# Fitting a minibinder to Integrator complex subunit 8

Let's begin with a tyrosine. It sits on a helix of our target, Integrator complex subunit 8, where several hydrophobic side chains of a 78-residue, three-helix minibinder gather around its ring.

Here is the target: MTSNSLSLFTSSATNQYSAALHYYLQAGAVCSDFFNKAVPPDVYTDQVIKRMIKCCSLLNCHTQVAILCQFLREIDYKTAFKSLQEQNSHDAMDSYYDYIWDVTILEYLTYLHHKRGETDKRQIAIKAIGQTELNASNPEEVLQLAAQRRKKKFLQAMAKLYF

And here is the starting binder: MSDKFFDESEEEKIEKLLEKARKKARRMKKAVSEVFGDDDDEDERFYEIFVKALKNRLRKKIKSGNIEDIIEFLDLFI

The two are predicted to dock like this:
């Protein structure tokens, strides 16, 4: 087996997971005017979100996994924290923190980066927590709007990556 | 007026474009089946929702008459 053949095997497995993400993202985009409105819940069911999570995990995009865990009806904190602990994620971890609306996940990131001595990444997580629309004292409508804005921006970023 | 009249030749072109979009969506669904296995009623329901939304969006772009919008839509699904 040549080095090109080994690269082809790796690329073939990677292509399958990217192709599945492409399908789910295309469907979400068409159903939401390219994410300008919320993707209907009967399109992005928990089954679909869990499949997208699995694809991102197999691509070693562990921050994307954690963000998608927030899309479930009940946030999957166990999977999110486990994925954020992974070293050498293929996604640009700290560039994704503005897509997180759950303060518990952001607080976990500040703890993780403090433990690892990653001062710059910790400051990015602290800045994300400090956004006023995430304040727990806000009315529920404000918190829901903050979540919807982050969902939109994240799905648009995912589309740019996997289209 | 938001709608345009289409003659039979234009409707045939529209149907060919809709069928091309459907075939593209089916190929994308096959990739999902290879990863997760086939395919309960929820997977088929999802596909039908996707194809219906895709067709409706294509029809709206065609009715607008904006050639660049039609080309952009097709590039997304080619």
């Amino acid at each position: 087996m040549t080095s090109n053949s080994l690269s082809l095997f790796t690329s073939s497995a990677t292509n399958q997971y990217s192709a599945a993400l492409h399908y789910y993202l295309q469907a979400g985009a068409v159903c939401s005017d390219f994410f300008n409105k919320a993707v209907p819940p009967d399109v992005y069911t928990d089954q679909v979100i869990k499949r997208m999570i699995k694809c991102c995990s197999l691509l070693n995009c562990h921050t994307q996994v954690a963000i998608l865990c927030q899309f479930l009806r009940e946030i999957d904190y166990k999977t999110a924290f486990k994925s954020l602990q992974e070293q050498n994620s293929h996604d640009a971890m700290d560039s994704y923190y503005d897509y997180i609306w759950d303060v518990t996940i952001l607080e976990y990131l500040t703890y993780l980066h403090h433990k690892r001595g990653e001062t710059d990444k910790r400051q990015i997580a602290i800045k994300a927590i400090g956004q006023t629309e995430l304040n727990a004292s806000n009315p529920e409508e404000v918190l829901q709007l903050a979540a919807q804005r982050r969902k939109k921006k994240f799905l648009q970023a995912m589309a740019k990556l996997y289209f | 007026m938001s709608d345009k009249f289409f003659d039979e030749s234009e409707e045939e072109k529209i149907e060919k474009l809709l069928e091309k979009a459907r075939k593209k969506a089916r190929r994308m669904k096959k990739a999902v089946s290879e990863v997760f296995g086939d395919d309960d009623d929820e997977d088929e329901r999802f596909y039908e929702i996707f194809v219906k939304a895709l067709k409706n969006r294509l029809r709206k772009k065609i009715k607008s008459g904006n050639i660049e919008d039609i080309i952009e839509f097709l590039d997304l699904f080619i």

That tyrosine is the target's Tyr23, and the site extends from it toward Val30 and Phe34 one way and Arg51 the other. Every structure and effect you'll hear about comes from prediction, with no binding measured. Each step mutates the template, meaning the best design so far, and is compared with it.

## Phe36→Tyr/Leu54→Trp

With Phe36→Tyr/Leu54→Trp, the binder is predicted to grip far worse. In its first helix, Phe36 lies against the target's Arg51, Lys54 and Cys55; tyrosine hydrogen-bonds to the Arg51 backbone but loses Lys54. In the second helix, the bulky tryptophan meets only the target's Val30, as leucine does. We can't yet divide the blame.

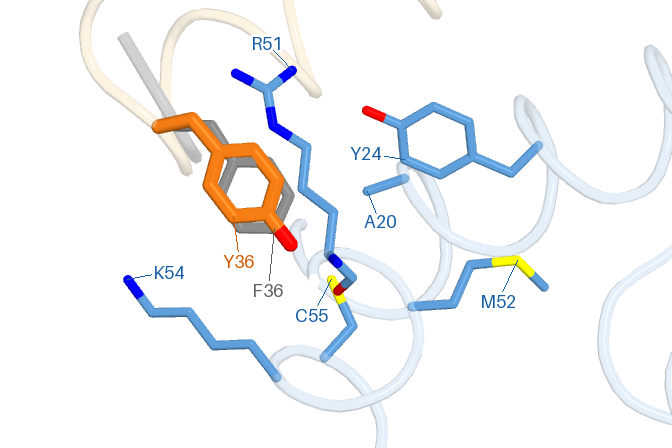
Binder Phe36→Tyr near the target's Arg51, Lys54 and Cys55, with the old side chain gray, the new one orange and target residues blue. Only one of the repeated predictions is pictured each time, with dashes for its possible hydrogen bonds; the text goes by what most predictions agree on, which may be fewer bonds.

## Phe73→Ile

After Phe73→Ile, the binder likely binds as before. Neither side chain makes steady target contact from this third-helix position, which may explain the indifference. We keep the template.

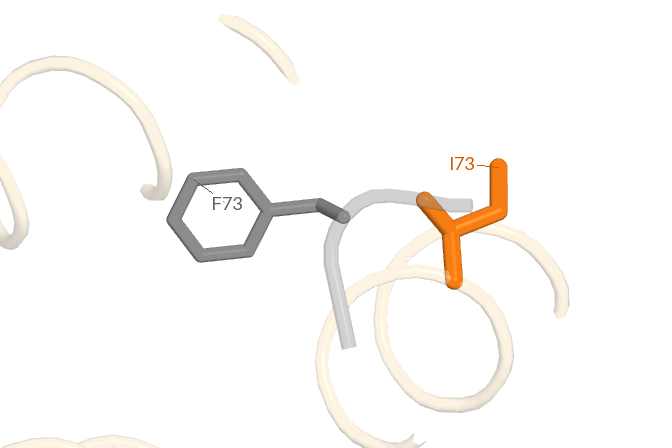
Binder Phe73→Ile, with no target residue near enough to draw.

## Phe50→His/Leu76→Glu

So here's the deal with Phe50→His/Leu76→Glu: predicted binding is much worse. The binder's Phe50, in helix two, spans the target's Tyr23, Gln26, Ala27 and Val30; histidine keeps only Tyr23 and Ala27. In helix three, Leu76 rests on the target's Phe34 and Phe163, whereas glutamate just grazes Gln26. Both mutations put polar groups at greasy contacts, so either could be responsible.

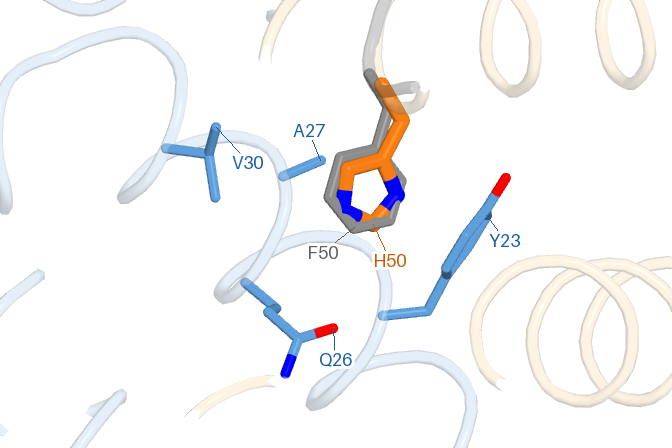
Binder Phe50→His beside the target's Tyr23, Gln26, Ala27 and Val30.

## Phe36→Tyr

Phe36→Tyr alone makes predicted binding weaker. Again we gain the hydrogen bond to the target's Arg51 backbone and lose Lys54, so the hydroxyl apparently doesn't pay its way. The drop is smaller than in step one, suggesting that the tryptophan there adds its own cost.

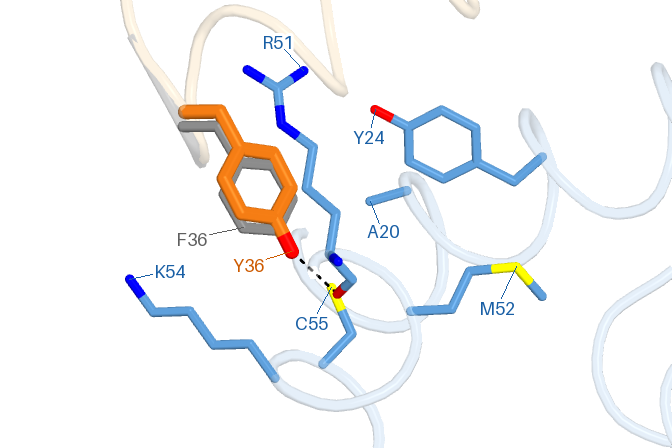
Binder Phe36→Tyr among the target's Tyr24, Arg51, Lys54 and Cys55.

## Arg45→Glu/Ala53→Ile

Due to Arg45→Glu/Ala53→Ile, the modelled interaction is badly undermined. In the template's second helix, Arg45 hydrogen-bonds to the backbone of the target's Asp42, and Ala53 touches its Val30. Glutamate cannot donate that bond, and isoleucine needs more room. But this variant yields no trustworthy placement on the target, so both explanations are conjecture.

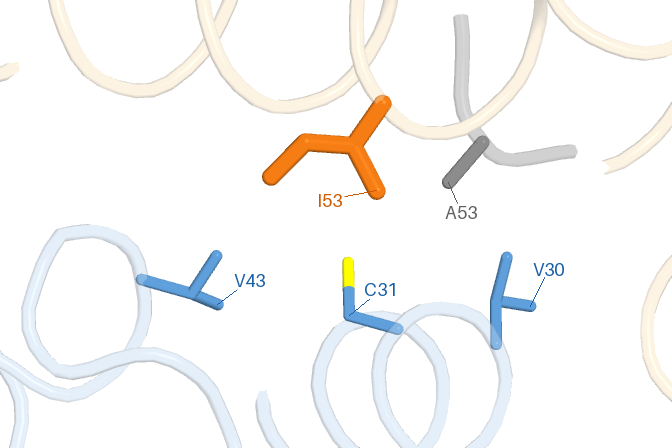
Binder Ala53→Ile near the target's Val30, Cys31 and Val43.

## Glu34→Asn/Phe36→Asn

With Glu34→Asn/Phe36→Asn, we expect a far poorer grip. The binder's first-helix Glu34 only brushes the target's Gln16, and asparagine drops even that. Asn36 hydrogen-bonds to the target's Tyr24 and still touches Arg51, but gives up Lys54 and Cys55. Losing the ring is the likelier culprit, although this pair cannot prove it.

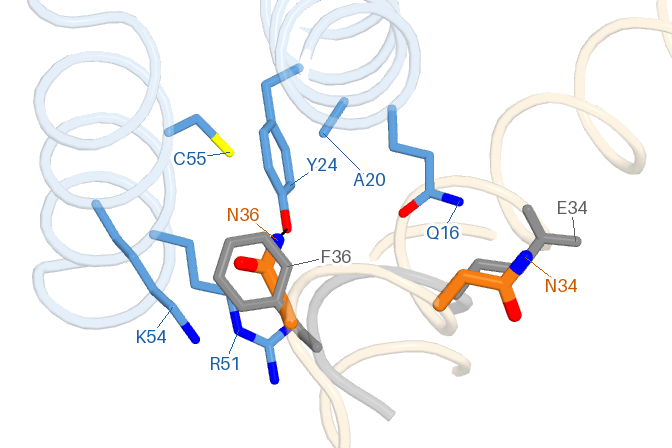
Binder Glu34→Asn/Phe36→Asn with the target's Gln16, Tyr24, Arg51, Lys54 and Cys55.

## Ala53→Pro

After Ala53→Pro, the binder likely binds much more loosely. Alanine sits against the target's Val30; with proline, there is no reliable docked structure to inspect. Proline lacks the amide hydrogen a helix relies on, so it may distort the binder's second helix.

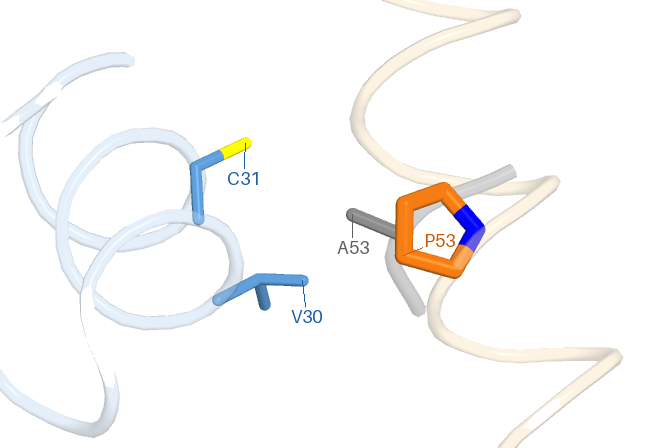
Binder Ala53→Pro next to the target's Val30 and Cys31.

## Ala31→Arg

Now the Ala31→Arg variant: it is predicted to bind about the same. Either side chain touches the target's Ala19 from helix one, so there seems to be room for a long, charged residue. The binder's Phe77 also picks up the target's Phe34, without evident benefit, and the template stays.

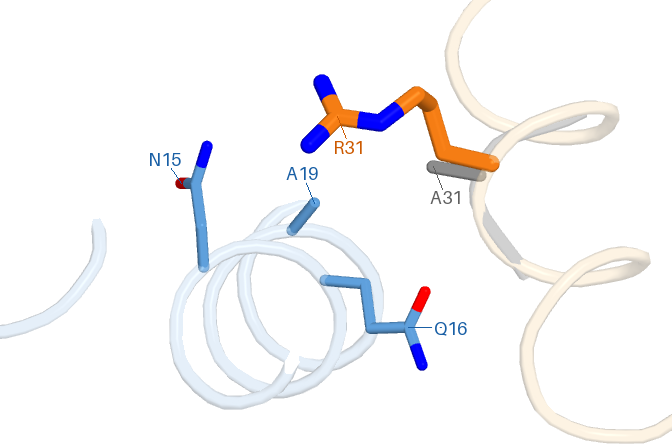
Binder Ala31→Arg near the target's Asn15, Gln16 and Ala19.

## Asp43→Arg

Asp43→Arg makes computed binding far weaker. The binder's Asp43, in helix two, forms a salt bridge with the target's Arg51. Reversing the charge would set positive against positive, a plausible cause, though the variant's placement is too uncertain to show it.

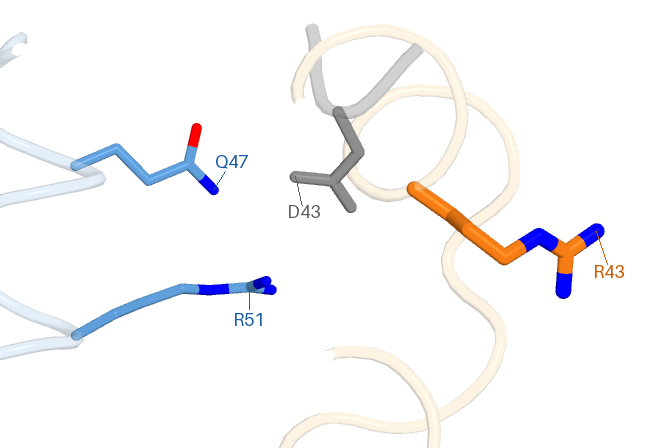
Binder Asp43→Arg with the target's Gln47 and Arg51.

## Ala53→Gly

Due to Ala53→Gly, the predicted interaction is reinforced, and this becomes our template. Glycine hardly touches the target's Val30, and the binder's Leu54 and Lys29 lose Val30 and Tyr23, respectively. Yet its Phe73 and Phe77 now both reach the target's Phe34. Glycine usually destabilizes helices, but here removing a methyl group may let the binder settle differently and bring helix three into play.

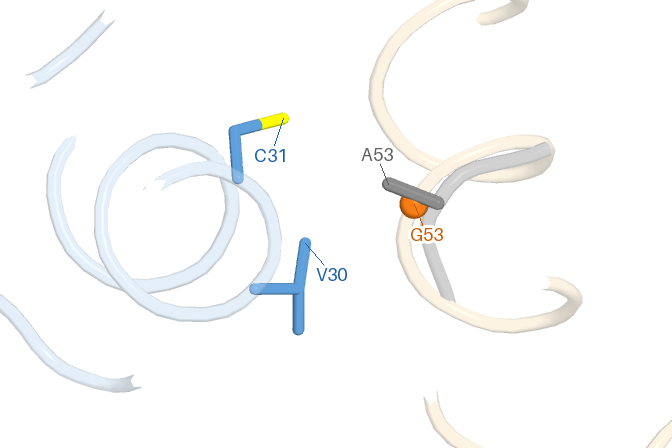
Binder Ala53→Gly beside the target's Val30 and Cys31.

## Arg45→Phe/Phe46→Met

With Arg45→Phe/Phe46→Met, the modelled grip is much worse. Binder Phe45 loses the hydrogen bond to the target's Asp42 backbone and only skims that region. Met46 keeps the ring's partners on the target, Tyr23, Tyr24, Ala27, Val43 and Val48, though perhaps less snugly. Elsewhere, the binder gains hydrogen bonds to the target's Gln16 and Gln26, but its Phe50 leaves Tyr23, and Phe73 and Leu76 leave Phe34. We can't separate the two mutations.

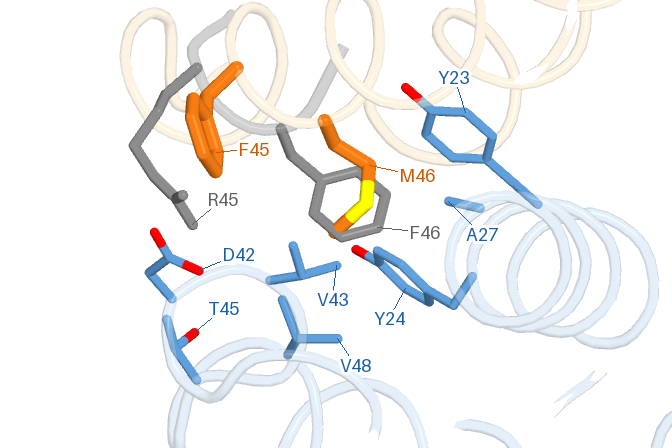
Binder Arg45→Phe/Phe46→Met with the target's Tyr23, Tyr24, Ala27, Asp42, Val43 and Val48.

## Glu42→Ala

After Glu42→Ala, the binder likely binds far more loosely. Its Glu42, in helix two, lies against the target's Gln47, which alanine scarcely reaches. Length or negative charge may matter here, but this small contact change doesn't explain so large a drop.

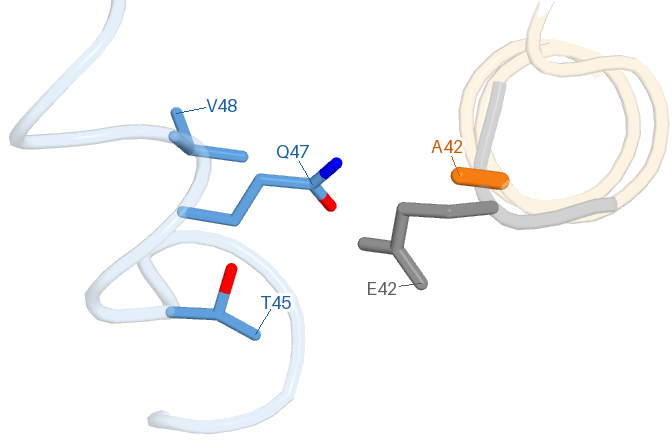
Binder Glu42→Ala near the target's Thr45, Gln47 and Val48.

## Phe77→Met

Here's the deal with Phe77→Met: it is expected to bind worse. The third-helix ring covers the target's Gln26, Val30 and Phe34; methionine retains only Gln26, and the binder's Phe73 also slips off Phe34. Despite new contacts from helix one, a flexible chain seems a poor substitute for that broad ring.

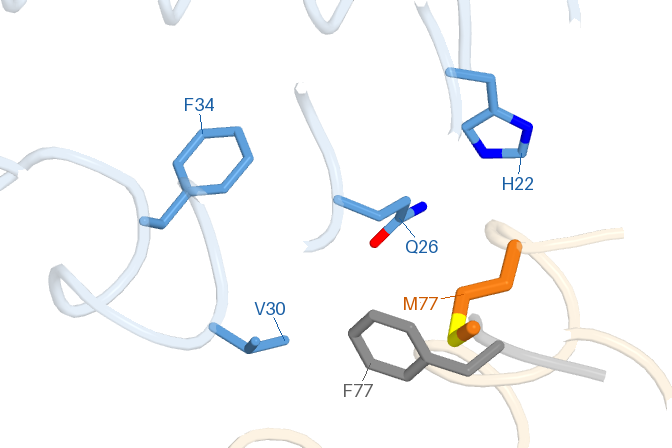
Binder Phe77→Met with the target's His22, Gln26, Val30 and Phe34.

## Val35→Leu/Arg57→Leu

Val35→Leu/Arg57→Leu makes predicted binding stronger, and we carry both mutations forward. In helix one, Leu35 meets the target's Gln16 and Tyr17, just as valine does. In helix two, Leu57 trades a salt bridge with the target's Asp33 for packing against Val30, Asp33 and Phe34. Covering that largely hydrophobic patch may be worth more than the charge pair, but neither mutation is tested alone.

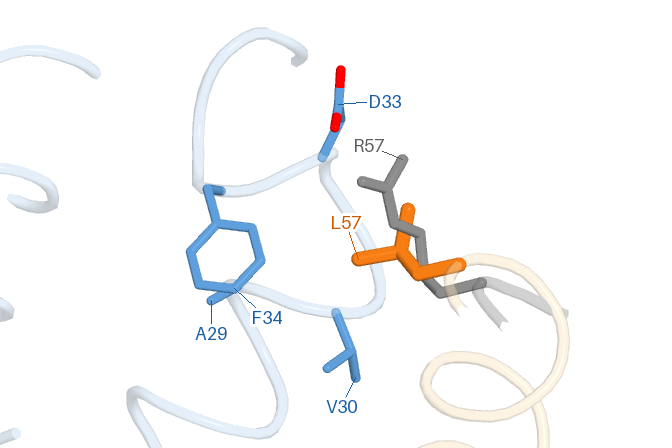
Binder Arg57→Leu against the target's Ala29, Val30, Asp33 and Phe34.

## Ile49→Phe

Under Ile49→Phe, the computed interaction is essentially undisturbed. From helix two, isoleucine grazes the target's Cys31, Asp42 and Val43, while phenylalanine presses on the latter two. The binder's Asp38 gains a salt bridge with the target's Arg51, but its Asp39 loses a hydrogen bond to Gln47. These changes may cancel, and we keep isoleucine.

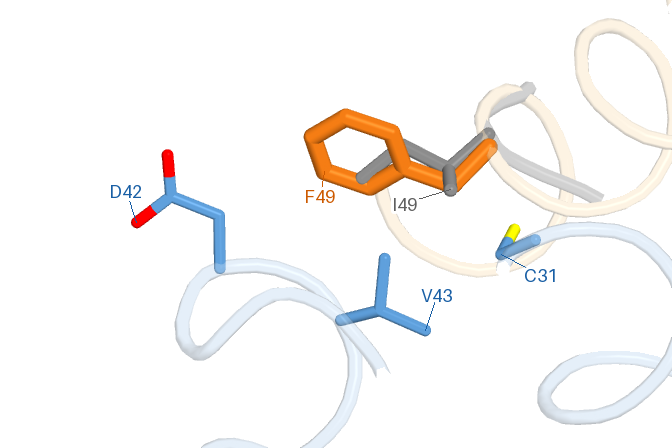
Binder Ile49→Phe near the target's Cys31, Asp42 and Val43.

## What this target wants

Our best design carries Val35→Leu/Ala53→Gly/Arg57→Leu. It has a confidently modelled interface and is predicted to bind far better than the start.

Here is its sequence: MSDKFFDESEEEKIEKLLEKARKKARRMKKAVSELFGDDDDEDERFYEIFVKGLKNLLRKKIKSGNIEDIIEFLDLFI

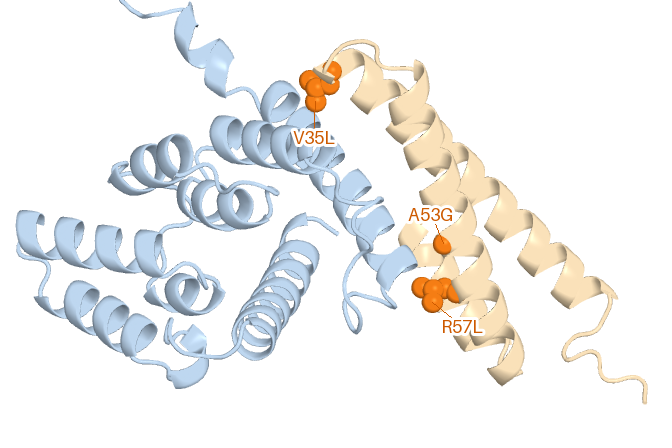
The final complex, with the target pale blue, the binder pale orange and side chains that differ from the start as orange spheres.

So what do the predictions favor? First, a hydrophobic core: the binder's Val32, Phe46 and Phe50 around the target's Tyr23, with Leu35 nearby and a plain phenyl ring at binder position 36 against Arg51, Lys54 and Cys55. Second, coverage of the target's Val30–Phe34 patch by the binder's Leu57, Phe73, Leu76 and Phe77, apparently helped by glycine at 53. Third, a polar rim, with the binder's Glu42 at the target's Gln47, Asp43 paired with Arg51, and Arg45 reaching the Asp42 backbone.

The same predictions argue against proline at binder position 53, positive charge at 43, alanine at 42, and tyrosine or methionine replacing the rings at 36 and 77, respectively. More tentatively, since those mutations come in pairs, they discourage bulk at 53 and 54 and polar side chains at 50 and 76.